# Fitting a helical minibinder to ribosomal protein eL30

How does a small protein grip a surface where greasy side chains, charges and exposed backbone lie side by side? This site on eL30, an archaeal protein of the large ribosomal subunit, poses that problem. Its nonpolar groups can be shielded from water, but polar groups buried along the way need new partners.

The target sequence: MDIDKELRRADRTGEVVLGSKKVLEAIKHGNAKLVLITPNCSDSTTLEINQTTELGKIPTHMYNGTSEDLGLAFGKPFLVSAAAIIDPGNSQILQLGGTISES

The starting binder, 73 residues long: GPEEGFSPEELASLLYEATLAVRALKAEGKASLEGVMEIMDEYSDPPNIEAFERAMRLPSFRRRFDEILRELA

Co-folded model of the target and the binder:
């Protein structure tokens, strides 16, 4: 799977929220189906997201790129620390939740 | 004097992140310190905006940021 392509497809045909604040809100409201975290996100933010996703039983995927790369994947020319998939649309992005979270 | 507990790498990283935000805002015709802080608050990691605020208290860092605001098209 080309993850960046599927992320753009989810953004175009579905619904995605960007940034740790909106991601946490989406998890707490039960709207998030998958969460992406970047490896250069702070330990405190990563811990808060993982604790919240664990309570909500929401899969979390470590994005294979920095927050700069995640921003670029969504057409943002600045850093984006995390993202949540609300509606995958026509994308296959939710497969990350079933395949990656166990390894 | 001391760098308020920053490494050179931390300062460079914060300035780089702020520069990206300035460029995005200039493309929309509205670059400002307030705008940079809004982008970082919405999209970035919460400790990064706290660190940026602390770094802005350093005269050398503030001067570099102000130059970036003036110089980017």
């Amino acid at each position: 799977m080309d993850i960046d392509k599927e992320l753009r497809r989810a953004d175009r045909t579905g619904e995605v929220v960007l940034g740790s604040k909106k991601v946490l809100e989406a998890i707490k409201h039960g709207n998030a189906k998958l969460v992406l975290i970047t490896p250069n996100c702070s330990d405190s933010t990563t811990l808060e997201i993982n604790q919240t996703t664990e309570l909500g039983k929401i899969p979390t995927h470590m994005y294979n790129g920095t927050s700069e790369d995640l921003g670029l994947a969504f057409g943002k020319p600045f850093l984006v620390s995390a993202a949540a998939i609300i509606d995958p649309g026509n994308s296959q992005i939710l497969q990350l939740g079933g395949t990656i979270s166990e390894s | 004097g001391p760098e308020e507990g920053f490494s050179p790498e931390e300062l460079a990283s914060l300035l780089y992140e702020a520069t990206l935000a300035v460029r995005a805002l200039k493309a929309e015709g509205k670059a400002s310190l307030e705008g940079v802080m809004e982008i970082m608050d919405e999209y970035s990691d919460p400790p990064n905006i706290e660190a940026f605020e602390r770094a802005m208290r350093l005269p050398s860092f503030r001067r570099r940021f102000d130059e970036i605001l003036r110089e980017l098209a």

All structures and binding effects here are model predictions, and experiments might tell a different story.

The binder's first two helices meet a target loop carrying Phe78 and Leu79, while the turn after helix 2 lies by the target's Ser42 and Ser81. Each mutant is compared with the parent sequence, the best design so far. Mutations are always in the binder.

## 1. L20I/A21R/A24M/D41N

In helix 1, Leu20 and Ala24 rest against the target's Phe78, which Ala21 only grazes. Asp41, in helix 2, forms a salt bridge with the target's Lys21. The mutant is far less likely to bind, by the model, and has no reliable placement. Losing the salt bridge or crowding the ring could be responsible, but the four mutations cannot be separated.

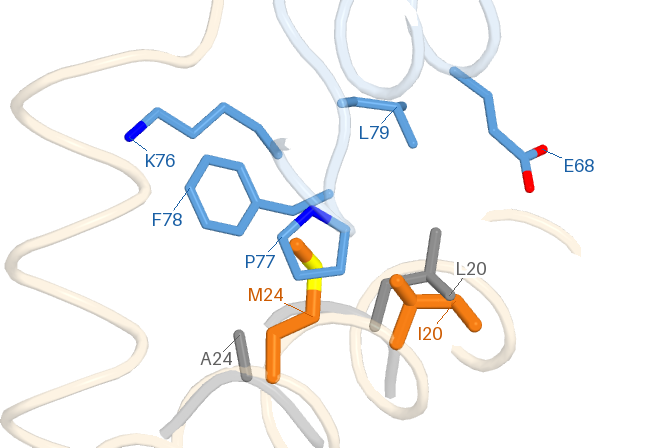
A24M and L20I laid onto the parent's pose near target Glu68 and Lys76 to Leu79, with old side chains gray, new ones orange and the target blue. These views use one predicted model apiece and draw its polar contacts as dashes; the text counts only contacts that most of the models share.

## 2. A24Y

This time only Ala24, with its methyl group against the target's Phe78, changes. The mutation is predicted to be very harmful. No trustworthy complex emerges, so contacts cannot say why the tyrosine fares badly in this sequence.

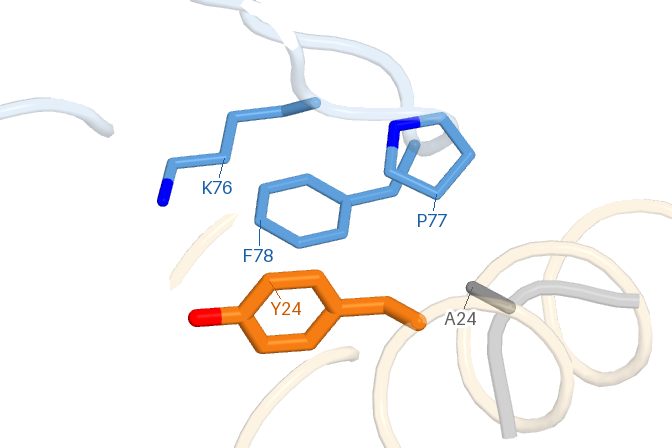
A24Y beside target Lys76, Pro77 and Phe78.

## 3. Y43Q

Tyr43, in helix 2, touches the target's Leu18, Phe78 and Val80, and hydrogen-bonds with the backbone of target Ser81. Glutamine is predicted to diminish binding sharply, and the binder's position becomes uncertain. A polar amide is probably a poor substitute for a ring among these greasy neighbors.

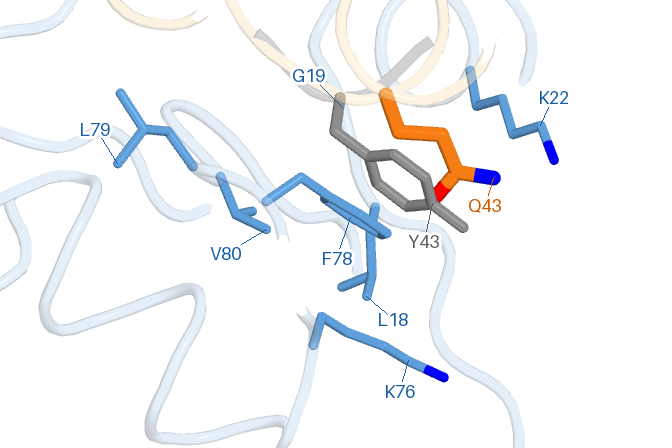
Y43Q among target Leu18, Lys76, Phe78 and Val80.

## 4. E17D

Glu17, in helix 1, leans on the target's Leu79. With aspartate, the model finds binding much less likely and settles on no clear arrangement. The charge is unchanged, so shorter reach or aspartate's weaker taste for helices may be the cause.

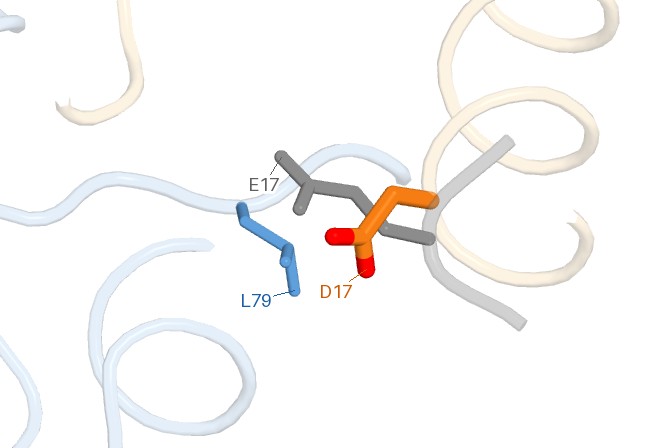
E17D next to target Leu79.

## 5. A21I

Ala21 sits at the edge of the target's Phe78, hardly in contact. Isoleucine is predicted to boost binding. It presses against the ring, and the binder's Tyr43 now also reaches target Lys76. The larger hydrocarbon likely covers surface that alanine leaves exposed. A21I joins the parent sequence.

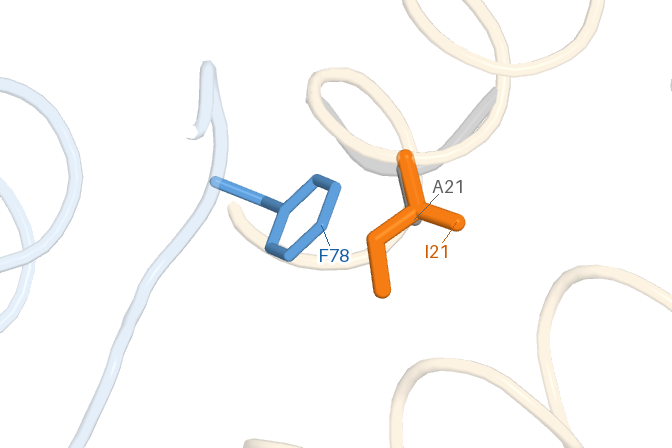
A21I next to target Phe78.

## 6. A24Y

Ala24 still touches the target's Phe78, now with Ile21 one helical turn away. Here tyrosine is predicted to be helpful. It lies against both Pro77 and Phe78 of the target, and the binder's Leu20 gains contact with target Glu68.

Only Ile21 distinguishes this from mutant 2, so it may steady an arrangement in which the new ring fits. A mutation's value can depend on its neighbors. A24Y is carried forward.

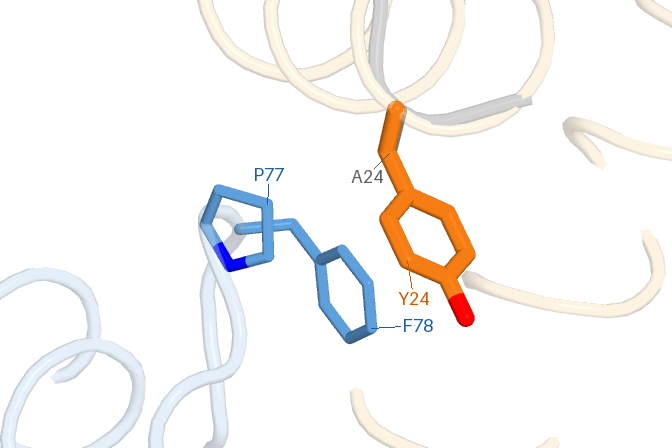
A24Y with target Pro77 and Phe78.

## 7. S44G

In the current parent, the binder's loop residue Ser44 only brushes the target's Ser20, Leu79 and Ser81. Glycine is predicted to be harmless, with binding about the same. Backbone hydrogen bonds form to target Ser20 and Ser81 without a clear gain, and the serine side chain seems dispensable. The parent sequence stays as it is.

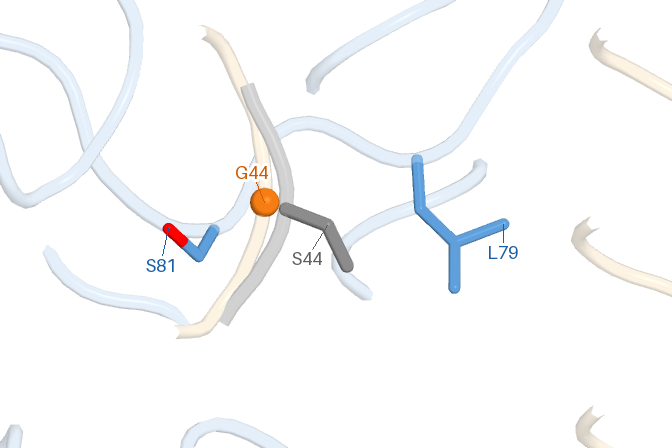
S44G near target Leu79 and Ser81.

## 8. I39F

Ile39 meets the target's Phe78 from helix 2. Phenylalanine is predicted to be strongly harmful. It still touches that ring, but despite some new contacts elsewhere, the binder's Ile21 loses target Phe78, Leu20 loses target Glu68, and Tyr43 loses target Lys76. The extra bulk appears to displace its neighbors.

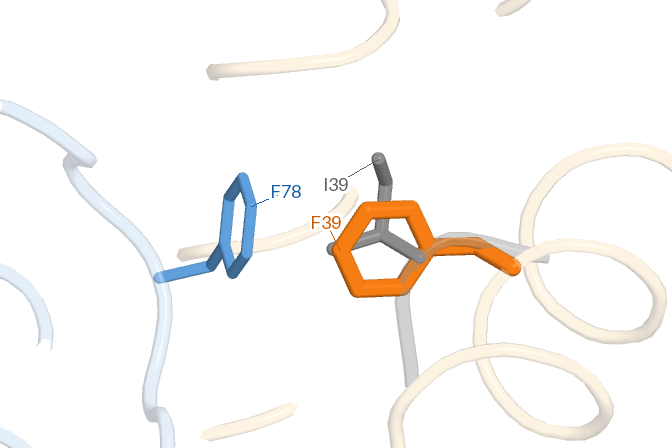
I39F beside target Phe78.

## 9. E17K

Lysine reverses the charge of Glu17, the residue against the target's Leu79. By the model, this mutant is far less likely to bind, and no dependable pose results. Positive charge may be unwelcome near a lysine-bearing site, though no contacts confirm this.

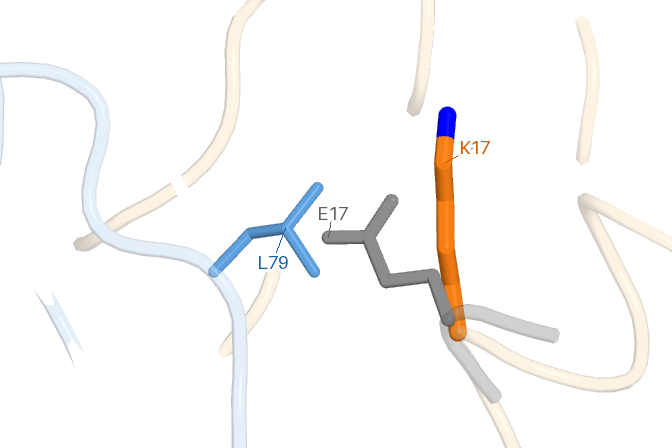
E17K next to target Leu79.

## 10. L20F

The binder's Leu20 lies against the target's Glu68 and Phe78. Phenylalanine is predicted to diminish binding greatly. The new ring touches target Pro77 and Phe78 but leaves Glu68. Meanwhile, Tyr43 loses the target's Lys76 and Val80, along with its backbone-to-backbone bond to Ser81. An oversized side chain here probably unseats helix 2.

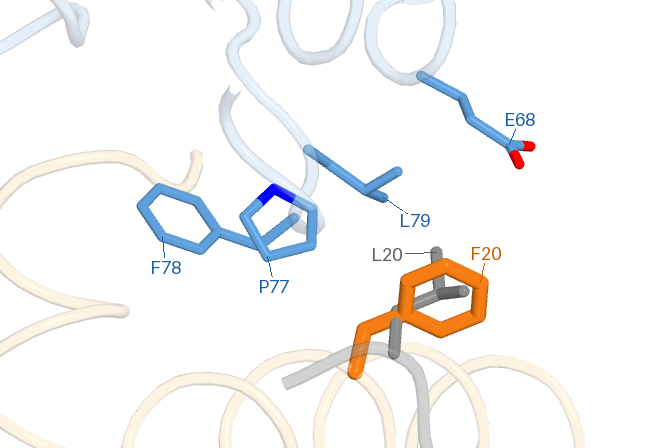
L20F among target Glu68, Pro77, Phe78 and Leu79.

## 11. S44G/P47A/I49F/L58I

The binder's Ser44 skims target Ser20, Leu79 and Ser81, while Pro47, in helix 3, touches target Ser42. Ile49 and Leu58 have no lasting contact with the target. Together, the mutations are predicted to be helpful.

Gly44 makes a backbone hydrogen bond to target Ser81, Ala47 only grazes the surface, and Phe49 and Ile58 still make no steady contact. The binder's Asp45 and Pro46 now nestle against target Thr45, suggesting a better-seated turn. S44G alone made little predicted difference, and no single mutation can take the credit. All four enter the parent sequence.

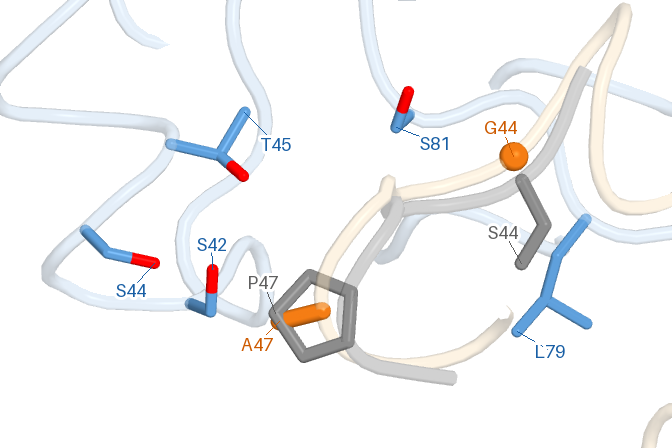
S44G and P47A near target Ser42, Ser44, Thr45, Leu79 and Ser81.

## 12. I39A

Alanine trims back Ile39, which flanks the target's Phe78. The model rates the mutant less likely to bind. Ala39 has no steady contact with the target and presumably leaves a gap. With phenylalanine also disfavored, this spot seems to suit a medium-sized side chain.

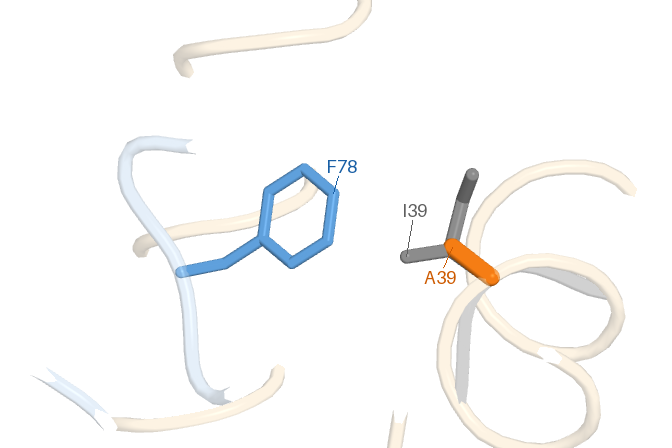
I39A beside target Phe78.

## 13. D45E

The binder's Asp45, in the turn, hydrogen-bonds to target Ser42 and Thr45, including the serine's backbone. Lengthening it by one carbon is predicted to be very harmful. Glutamate keeps those bonds and adds contact with target Cys41, although the binder's Pro46 loses target Thr45. The contacts hardly explain so large an effect; perhaps the longer chain strains the turn.

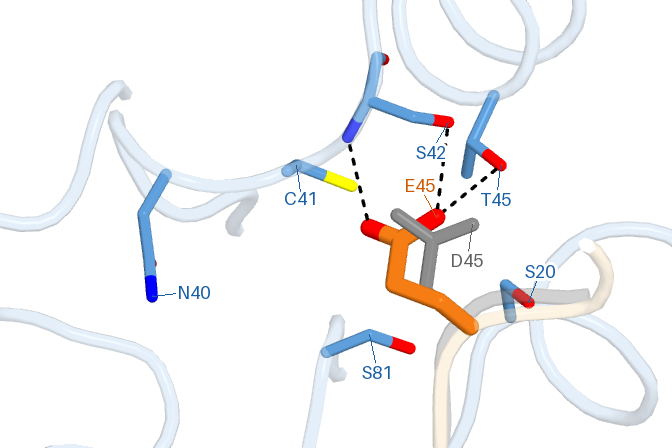
D45E near target Cys41, Ser42 and Thr45.

## 14. L20S

Serine replaces the binder's Leu20, between target Glu68 and Phe78. Binding becomes far less likely, by the model. The serine touches only target Phe78, and Tyr43 slips away from target Lys76. A small polar group probably underfills the space that phenylalanine overfills.

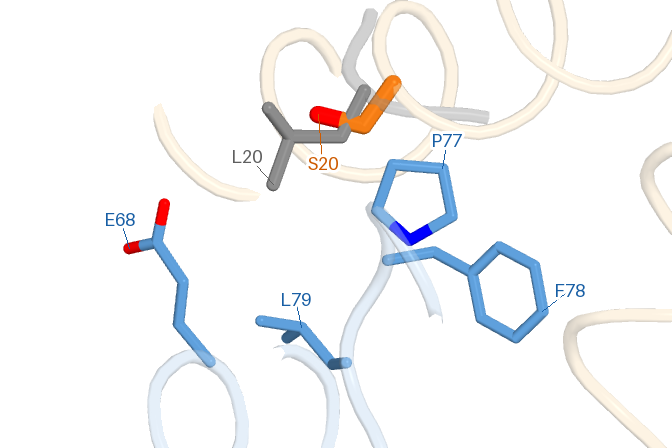
L20S among target Glu68, Pro77, Phe78 and Leu79.

## 15. E17M

Methionine offers a long, uncharged replacement for Glu17 beside the target's Leu79. It is predicted to diminish binding. That contact survives, but the binder's Leu20 loses target Glu68. Reach alone seems insufficient, so glutamate's charge may contribute too.

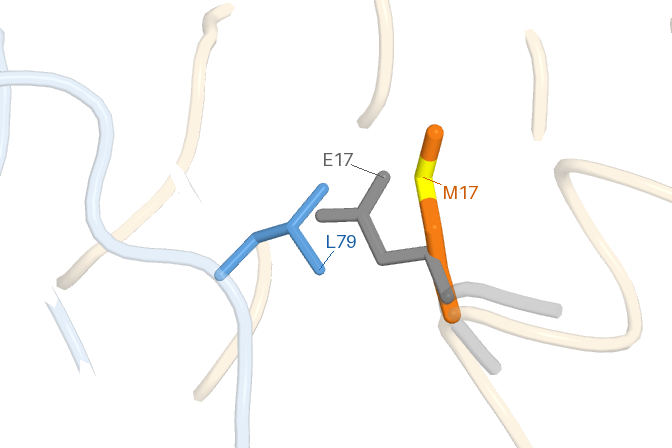
E17M next to target Leu79.

## 16. Y43I

Tyr43 spans the target's Leu18, Lys76, Phe78 and Val80 and bonds with the Ser81 backbone. Isoleucine is predicted to be harmful. Of these partners it keeps only Leu18 and Phe78. The binder's Gly44 also loses its bond to target Ser81, and Glu42 its salt bridge with target Lys22. A short, branched side chain apparently cannot hold this segment in place.

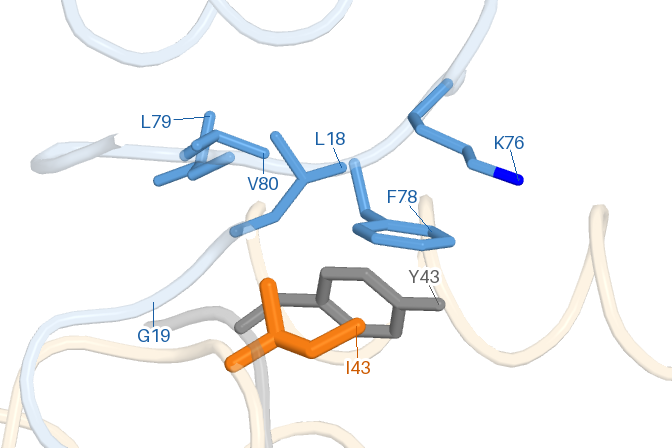
Y43I among target Leu18, Lys76, Phe78 and Val80.

## 17. E17V

Valine puts a compact hydrocarbon in place of Glu17, against the target's Leu79. The model predicts a steep drop in binding. Valine scarcely reaches that leucine, and the binder's Leu20 again loses target Glu68. Taken together, the substitutions here suggest that both length and negative charge matter.

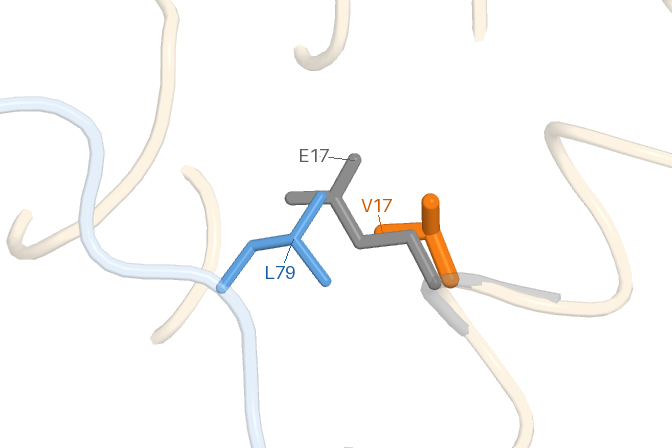
E17V next to target Leu79.

## 18. Y43M

A flexible methionine replaces Tyr43, whose ring lies among the target's Leu18, Lys76, Phe78 and Val80. This mutant is less likely to bind, by the model. It preserves the bonds to target Ser81 and the contacts with Leu18 and Phe78, but misses Lys76 and Val80. The breadth of the ring therefore seems to count even when the backbone bonds hold.

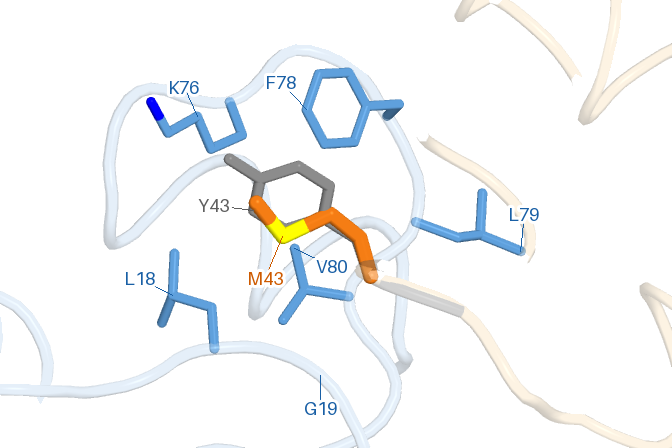
Y43M among target Leu18, Lys76, Phe78 and Val80.

## What eL30 wants from a binder

The best design is mutant 11, which carries A21I/A24Y/S44G/P47A/I49F/L58I. It has a confidently modelled interface and is predicted to be far more likely to bind than the starting design.

Its sequence: GPEEGFSPEELASLLYEATLIVRYLKAEGKASLEGVMEIMDEYGDPANFEAFERAMRIPSFRRRFDEILRELA

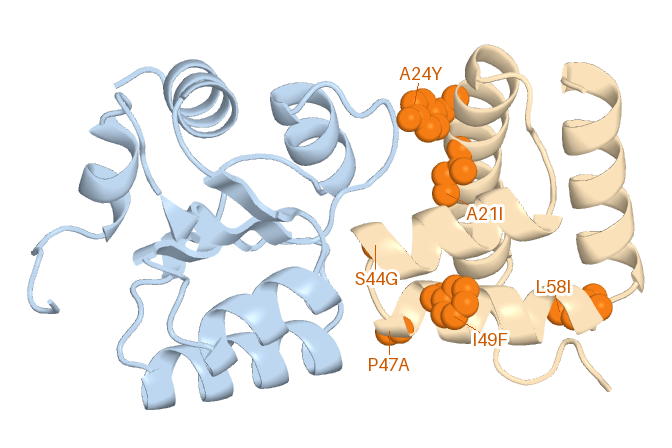
The final complex, with the target pale blue, the binder pale orange and side chains that differ from the start as orange spheres.

The predictions favor a fitted, nonpolar collar around the target's Phe78. On the binder, that means medium-sized Leu20, Ile21 and Ile39, with Tyr24 added once Ile21 is present. The broad ring of Tyr43 completes it, in a segment that pairs with the backbone of target Ser81.

At the rim, they favor a long, acidic Glu17 and a short, acidic Asp45 in a turn seated against target Ser42 and Thr45. The binder's Asp41 and Glu42 pair with target Lys21 and Lys22, and Tyr16 bonds to target Glu68, though none of these three is tested alone.

The changes to avoid, by the model, are phenylalanine or very small residues at binder positions 20 and 39, losing the ring at 43, lengthening Asp45, and shortening Glu17 or removing its negative charge.